Student: The target is a DUF3764 domain-containing protein from an unclassified Synechococcus, possibly just one domain of it.

Target sequence: MSVLVMTVTTVITLKINVPFSEWVKSFDSDLGAQRHAEFGIKPLYRGVSKADRSKIVVIHQAPEGAADAFIQKYGEWISSHGVDLSTAEVGEWLEE

Starting nanobody: EVQLVESGGGLVQAGGSLRLSCVASGIIISYHILAWYRQPPGNERDWVATITSDSTYYADSVKGRFTVSRDNAKNTLYLQMNSLEPEDTATYYCWDPVLDIWGQGTLVTVSS

Predicted structure:
Amino acid sequence: MSVLVMTVTTVITLKINVPFSEWVKSFDSDLGAQRHAEFGIKPLYRGVSKADRSKIVVIHQAPEGAADAFIQKYGEWISSHGVDLSTAEVGEWLEE
Amino acid sequence: EVQLVESGGGLVQAGGSLRLSCVASGIIISYHILAWYRQPPGNERDWVATITSDSTYYADSVKGRFTVSRDNAKNTLYLQMNSLEPEDTATYYCWDPVLDIWGQGTLVTVSS
């Protein structure tokens, strides 16, 4: 039985081991944009914690499950640009 | 069992058009993300297009020439390919990225 796949707002926090400005080059890259589009992911926000410059937040609008599928396919690419995926915390939020 | 079955491939002259189909069973396609990928001879699979419940997305190389759509009554995903070029020659696959299920592919050959 298929479950209806809803559009959600995904909030992801994770740690990086490079400066935010270096990570942003990969996140904003043409390749990054294409890889997000492959999964129907619309990036809404990217930021770094004021209190901890190694902690970032990313906010998407995406189909339910798409962010997890993206990480599954492109985890090596994500990690190669300084992200520690073991620190990732993912939440899905509904817009009403 | 979930299955995706592509069809509609063939030989076409440059400038021509084809419509590919991907018939799904075991899922309701309007509930899922579905994507088209292609594998040119001797190369890796490249993303072509994605359809979600409310949006469509295209690789830059196919924008304006290819259109992804679906017919919910037939549980079928389509890829309309216009203004075909020899570099569009590839085996075309449909894919459900959430379930990680691929079709077996359909070959498109574009002759000059």
């Amino acid at each position: 039985m298929s479950v209806l796949v809803m559009t959600v707002t995904t909030v992801i926090t994770l740690k990086i081991n490079v400066p935010f400005s270096e990570w942003v080059k990969s996140f904003d890259s043409d390749l990054g944009a294409q890889r997000h589009a492959e999964f129907g992911i619309k990036p809404l926000y990217r930021g770094v914690s004021k209190a901890d410059r190694s902690k970032i937040v990313v906010i998407h609008q995406a189909p339910e499950g798409a962010a997890d599928a993206f990480i599954q396919k492109y985890g090596e690419w994500i990690s190669s640009h300084g992200v520690d995926l073991s620190t990732a915390e993912v939440g899905e939020w509904l817009e009403e | 069992e979930v299955q995706l079955v592509e069809s509609g491939g063939g030989l076409v002259q440059a400038g021509g058009s084809l419509r590919l189909s991907c018939v799904a069973s075991g899922i309701i396609i309007s509930y899922h993300i579905l994507a088209w990928y292609r594998q040119p001879p001797g190369n890796e699979r490249d993303w072509v297009a994605t359809i979600t419940s409310d949006s469509t997305y295209y690789a830059d190389s196919v924008k304006g020439r290819f259109t992804v759509s679906r017919d919910n009554a037939k549980n079928t995903l389509y890829l309309q390919m216009n203004s075909l070029e020899p570099e569009d020659t590839a085996t075309y696959y449909c894919w459900d990225p959430v379930l990680d299920i691929w079709g077996q592919g359909t070959l498109v050959t574009v002759s000059s």

Where is the site?

Tutor: Numbering each chain sequentially, it spans the target's N-terminal stretch from Ser2 to Thr7, the helix and loop from Gln34 to Lys42, and Pro63 and Lys73. All structures and binding outcomes here come from computer prediction, not measurement.

Student: With the starting nanobody as parent, what does Y31D do? Tyr31 in CDR1 rests on target Val3 and Leu4, and its backbone hydrogen-bonds to Val5's.

Tutor: Predicted affinity holds about level, so the parent stays. Asp31 keeps only the Leu4 contact, while binder Tyr37 gains packing on target Glu38. The ring seems dispensable here.

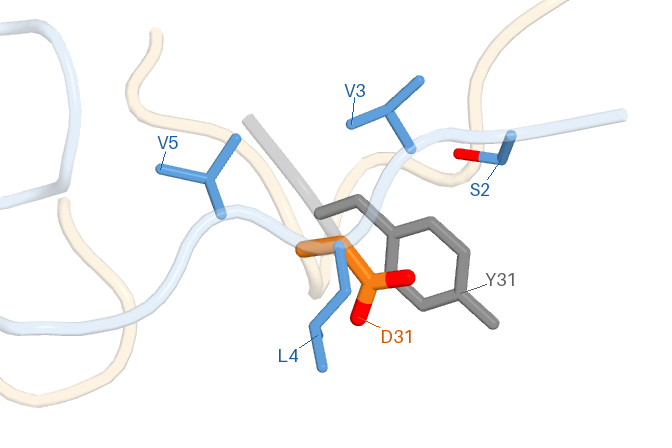
Y31D beside target Ser2 to Val5, with the old side chain gray, the new one orange and target residues blue. Each close-up shows one of several predicted models, with close polar atoms joined by dashes; only those that persist from model to model count as bonds in the text.

Student: And S55N? Ser55 in CDR2 hydrogen-bonds to target Lys42.

Tutor: Predicted affinity falls. Asn55 only grazes Lys42, and a new bond from binder Asp54 to target Thr7 does not compensate. The longer amide probably sits poorly for reaching the lysine's amine.

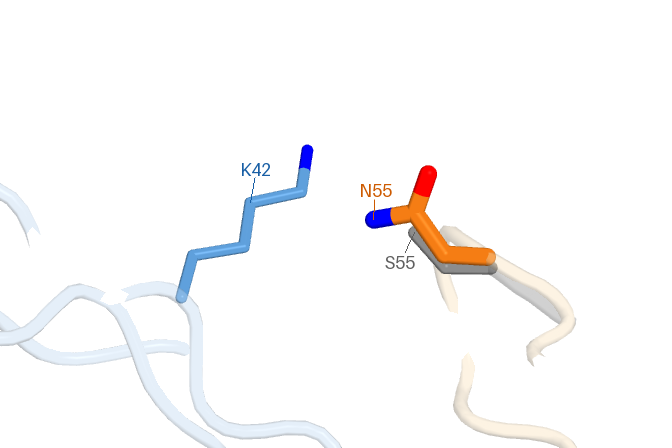
S55N beside target Lys42.

Student: Pro97 in CDR3 lies against target Phe39. What about P97G?

Tutor: There is a steep fall in predicted affinity, and the binder has no reliable placement. Glycine offers Phe39 no side chain and may also loosen the loop.

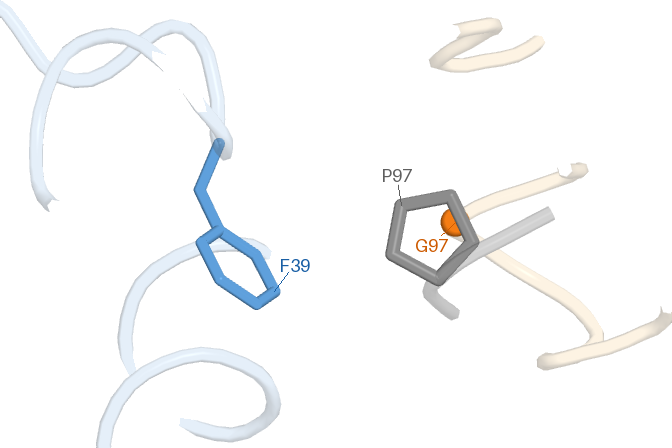
P97G beside target Phe39.

Student: Y57R replaces a CDR2 ring that covers target Ala37 and Gly40.

Tutor: Predicted affinity falls. Arg57 touches Ala37 and Lys42 and bonds to the backbone of target Ile41, but binder Ser55 loses its Lys42 bond. A positive charge may be unwelcome beside that lysine.

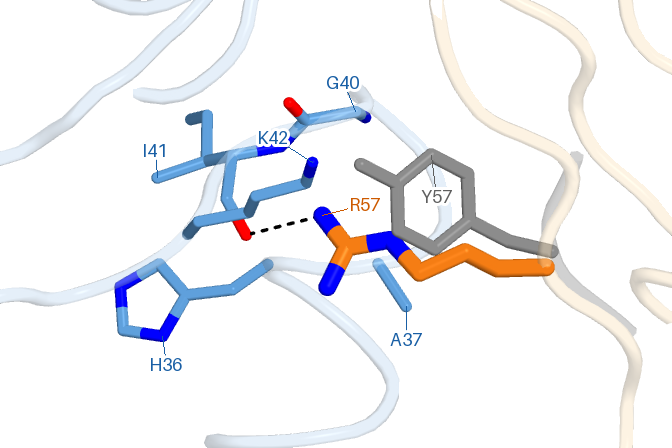
Y57R with target Ala37, Gly40, Ile41 and Lys42.

Student: How does T52Q fare? Thr52 in CDR2 sits against target Pro63.

Tutor: Predicted affinity falls sharply, leaving the pose uncertain. Glutamine may be too long for the space.

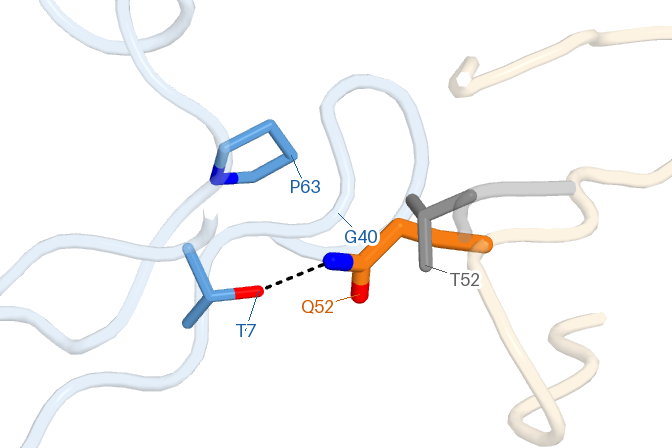
T52Q near target Thr7, Gly40 and Pro63.

Student: And T52A, at the same Pro63 contact?

Tutor: That also brings a fall in predicted affinity, though a smaller one. Ala52 scarcely reaches Pro63, suggesting that threonine supplies useful bulk.

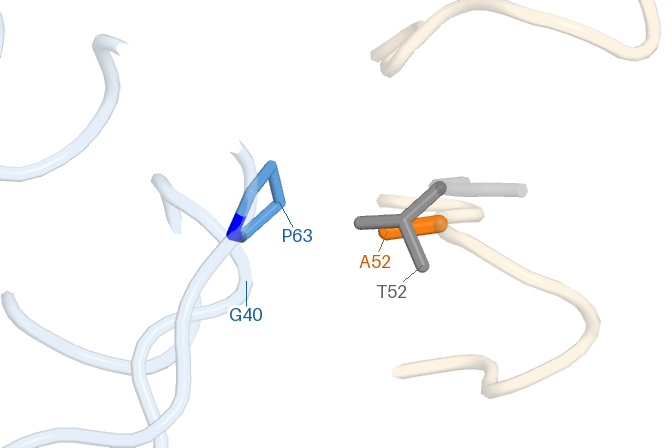
T52A near target Gly40 and Pro63.

Student: What if Y57S removes the ring over target Ala37 and Gly40?

Tutor: Predicted affinity falls. Ser57 bonds to Ala37's backbone, but the packing goes, as does binder Ser55's bond to target Lys42. A hydrogen bond seems a poor substitute for a broad ring.

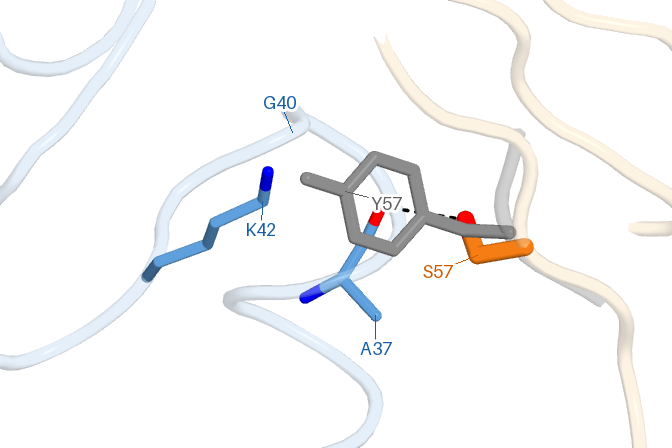
Y57S with target Ala37, Gly40 and Lys42.

Student: Asp54 in CDR2 just brushes target Thr7. What comes of D54H?

Tutor: A fall in predicted affinity. His54 bonds to Thr7, yet binder Ser55 again lets go of target Lys42. Removing a negative charge near that lysine may contribute.

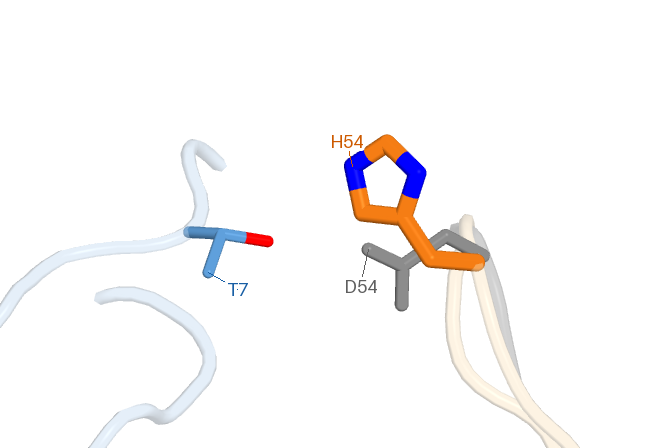
D54H beside target Thr7.

Student: Y57F and P97R come together, changing the ring on target Ala37 and Gly40 and the proline on target Phe39.

Tutor: Predicted affinity rises, making this the parent. Phe57 extends its packing to target Lys42, and Arg97 bonds to the backbone of target Glu64. Elsewhere, binder Ile33 meets target Val5 and binder Asp60 bonds to target Gln34, while hydrogen bonds to target Ser2, Val5 and Lys73 disappear. This design alone cannot divide the credit.

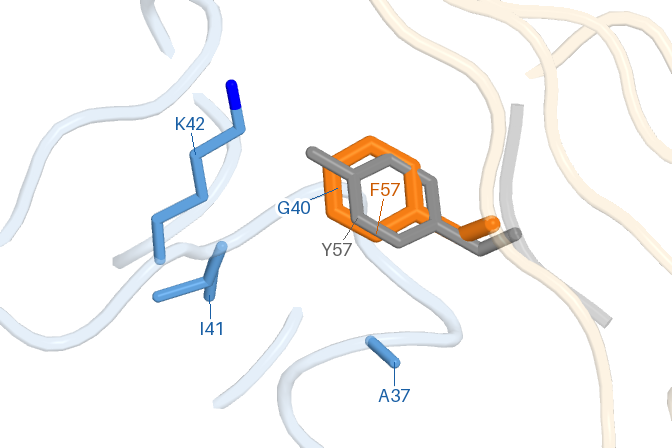
Y57F with target Ala37, Gly40, Ile41 and Lys42.

Student: What about I28F with F57V? Ile28 in CDR1 now only skims target Ser2, while Phe57 covers target Ala37, Gly40 and Lys42.

Tutor: Predicted affinity falls a long way, and no dependable pose emerges. Losing the ring at 57 is a plausible cause, but the bulkier Phe28 could share the blame.

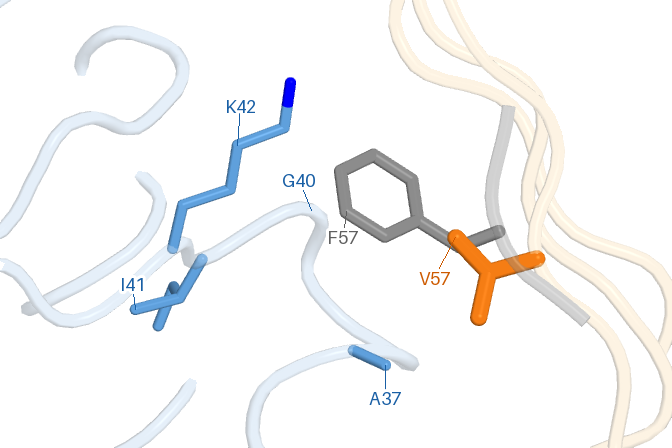
F57V with target Ala37, Gly40, Ile41 and Lys42.

Student: S53F enlarges a CDR2 serine that lightly touches target Val5 and Thr7.

Tutor: The fall in predicted affinity is large. Phe53 lies against target Val5, Met6 and Thr7, and binder Tyr31 reaches target Ser2, so the contacts do not explain the loss.

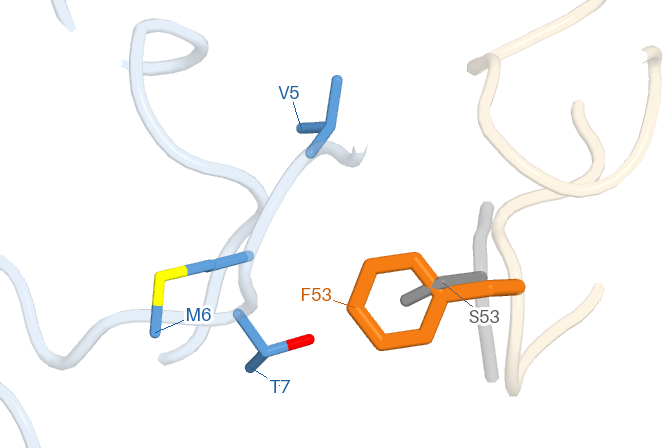
S53F beside target Val5, Met6 and Thr7.

Student: F57Y restores the hydroxyl to the ring over target Ala37, Gly40 and Lys42. Does it matter?

Tutor: It does: predicted affinity falls, although Tyr57 touches the same residues. This isolates a preference for phenylalanine when Arg97 is present. Perhaps the hydroxyl gives up water without finding a partner.

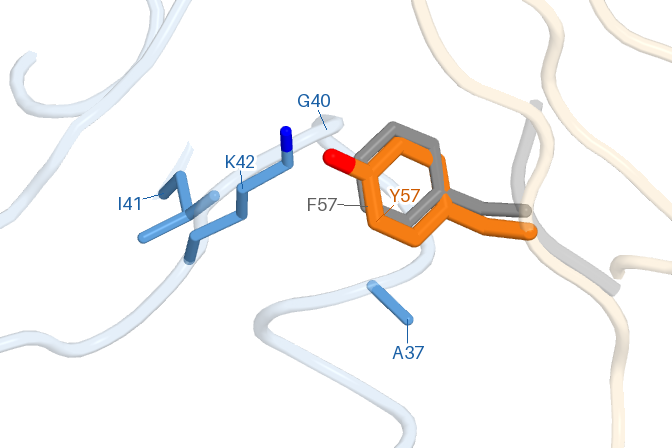
F57Y with target Ala37, Gly40, Ile41 and Lys42.

Student: T52V keeps roughly the shape of the threonine against target Pro63. What happens?

Tutor: Predicted affinity falls heavily, and the binder's position becomes unclear. Valine swaps a hydroxyl for a methyl, so with the glutamine and alanine results, this suggests that both size and polarity matter.

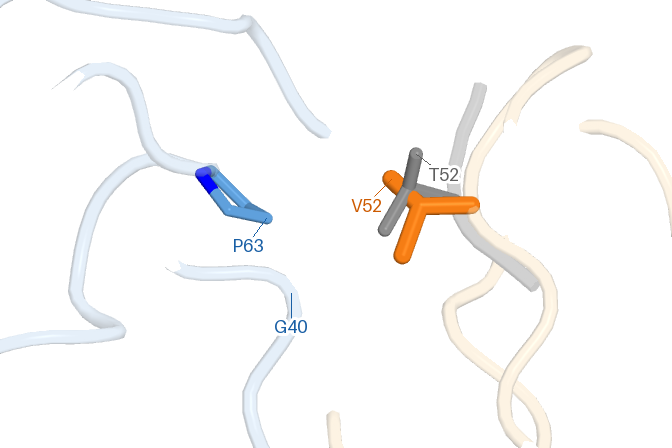
T52V near target Gly40 and Pro63.

Student: And I33P? Ile33 in CDR1 contacts target Val5 and Pro63.

Tutor: Predicted affinity rises greatly, and this becomes the parent. Pro33 keeps both contacts. Binder Tyr31 gains packing on target Ser2 and Val3 and recovers its backbone bond to Val5, though binder Val98 leaves Val3. Proline restricts the backbone and may hold CDR1 in a shape that suits the target's N-terminal stretch.

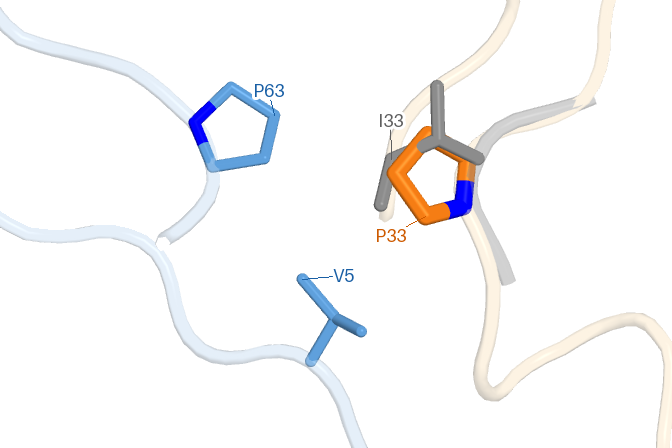
I33P beside target Val5 and Pro63.

Student: R97I and L99N are both in CDR3. Arg97 bonds to target Glu64's backbone and touches Gly65, while Leu99 has no lasting contact.

Tutor: Together they make predicted affinity fall. Ile97 merely grazes target Glu38 and Phe39, and Asn99 stays clear. Binder Asp54 trades its bond to target Thr7 for a salt bridge with Lys42. Losing arginine's reach and hydrogen bonding may be the cost, though neither change is isolated.

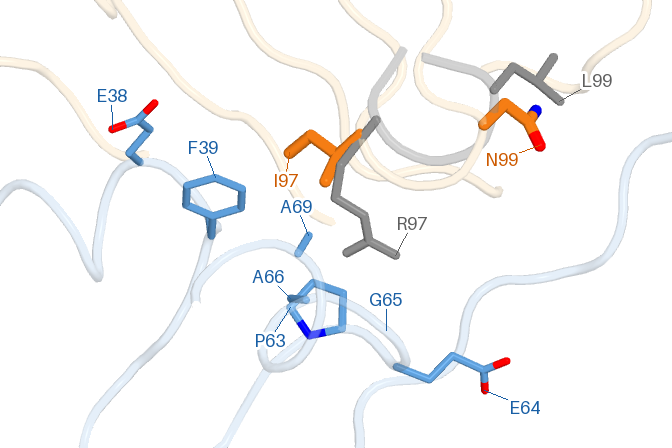
R97I and L99N near target Glu38, Phe39, Glu64 and Gly65.

Student: What of I27N with F57I? Ile27 in CDR1 hardly meets target Ser2, and Phe57 covers target Ala37, Gly40 and Lys42.

Tutor: Predicted affinity falls steeply, with no trustworthy arrangement of the complex. As with valine, a branched side chain may not replace the flat ring, but Asn27 could also disturb CDR1.

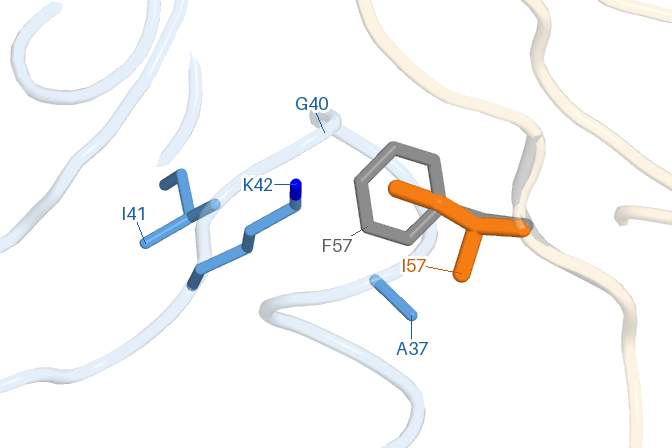
F57I laid onto the parent's pose, with target Ala37, Gly40, Ile41 and Lys42.

Student: T50L and S53M change CDR2. Thr50 bonds to the backbone of target Glu38, and Ser53 now bonds to target Thr7.

Tutor: This pair gives a large fall in predicted affinity and an unresolved pose. Both changes replace a small hydrogen-bonding side chain with a larger nonpolar one, so lost bonds or crowding at either position could be responsible.

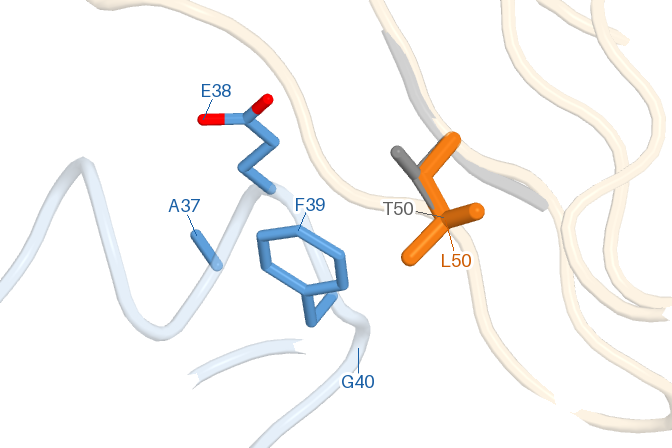
T50L laid onto the parent's pose, beside target Ala37 to Gly40.

Student: How about Y31W with Y58D? Tyr31 lies along target Ser2 to Leu4 with its backbone bond to Val5, and Tyr58 in CDR2 brushes target Gln34.

Tutor: Predicted affinity falls. Trp31 retains only Leu4, and Asp58 still just brushes Gln34. Since Asp31 shed similar contacts at no clear cost earlier, either they matter more in this parent or Y58D contributes.

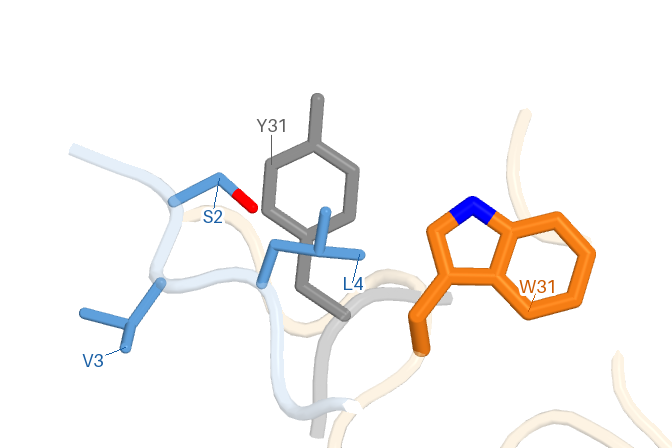
Y31W beside target Ser2, Val3 and Leu4.

Student: W95I and L99T alter CDR3, where Trp95 rests on target Phe39 and Leu99 makes no consistent contact.

Tutor: Predicted affinity rises, and both changes are kept. Neither new residue holds a contact with the target. Binder Arg97 moves its bond from target Glu64's backbone to Glu38's, and binder His32 bonds to target Ser2 again. Removing the bulky tryptophan may let Arg97 settle against Phe39, but Thr99's share is unknown.

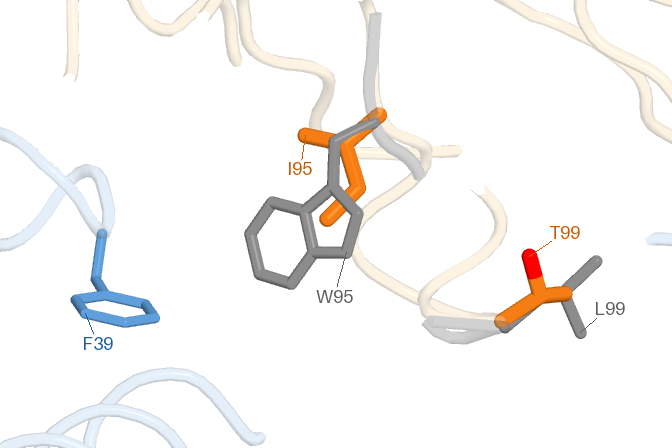
W95I and L99T near target Phe39.

Student: Which design is best overall?

Tutor: That last one, carrying I33P, Y57F, W95I, P97R and L99T. Its predicted affinity is far above the start's, and its interface is modelled with confidence.

Final nanobody: EVQLVESGGGLVQAGGSLRLSCVASGIIISYHPLAWYRQPPGNERDWVATITSDSTFYADSVKGRFTVSRDNAKNTLYLQMNSLEPEDTATYYCIDRVTDIWGQGTLVTVSS

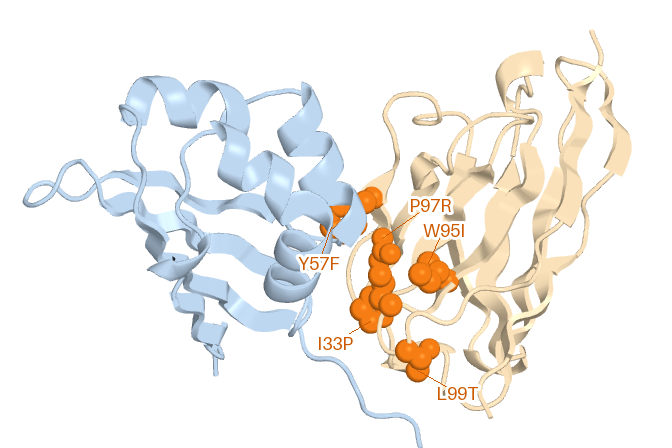
The final complex, with the target pale blue, the binder pale orange and side chains that differ from the start as orange spheres.

Student: So what does this target want from a binder?

Tutor: In CDR1, the predictions favor proline at 33 against target Val5 and Pro63, with Ile28, Tyr31 and His32 lining the target's N-terminal stretch. In CDR2, they favor phenylalanine at 57 over target Ala37, Gly40 and Lys42, and small polar residues nearby: Thr50 for target Glu38's backbone, Thr52 for Pro63, Ser53 and Asp54 for Thr7, and Ser55 for Lys42.

Framework Tyr37, Trp47 and Asp60 meet the target helix at Gln34, Ala37 and Glu38. In CDR3, the favored combination is Arg97, reaching target Glu38 and Phe39, with the smaller Ile95 and Thr99, though these are not tested separately.

The predictions argue against glycine at 97, bulk at 53, replacing Thr52, losing the ring at 57, and breaking Ser55's bond to target Lys42. Extra contacts alone do not ensure higher predicted affinity.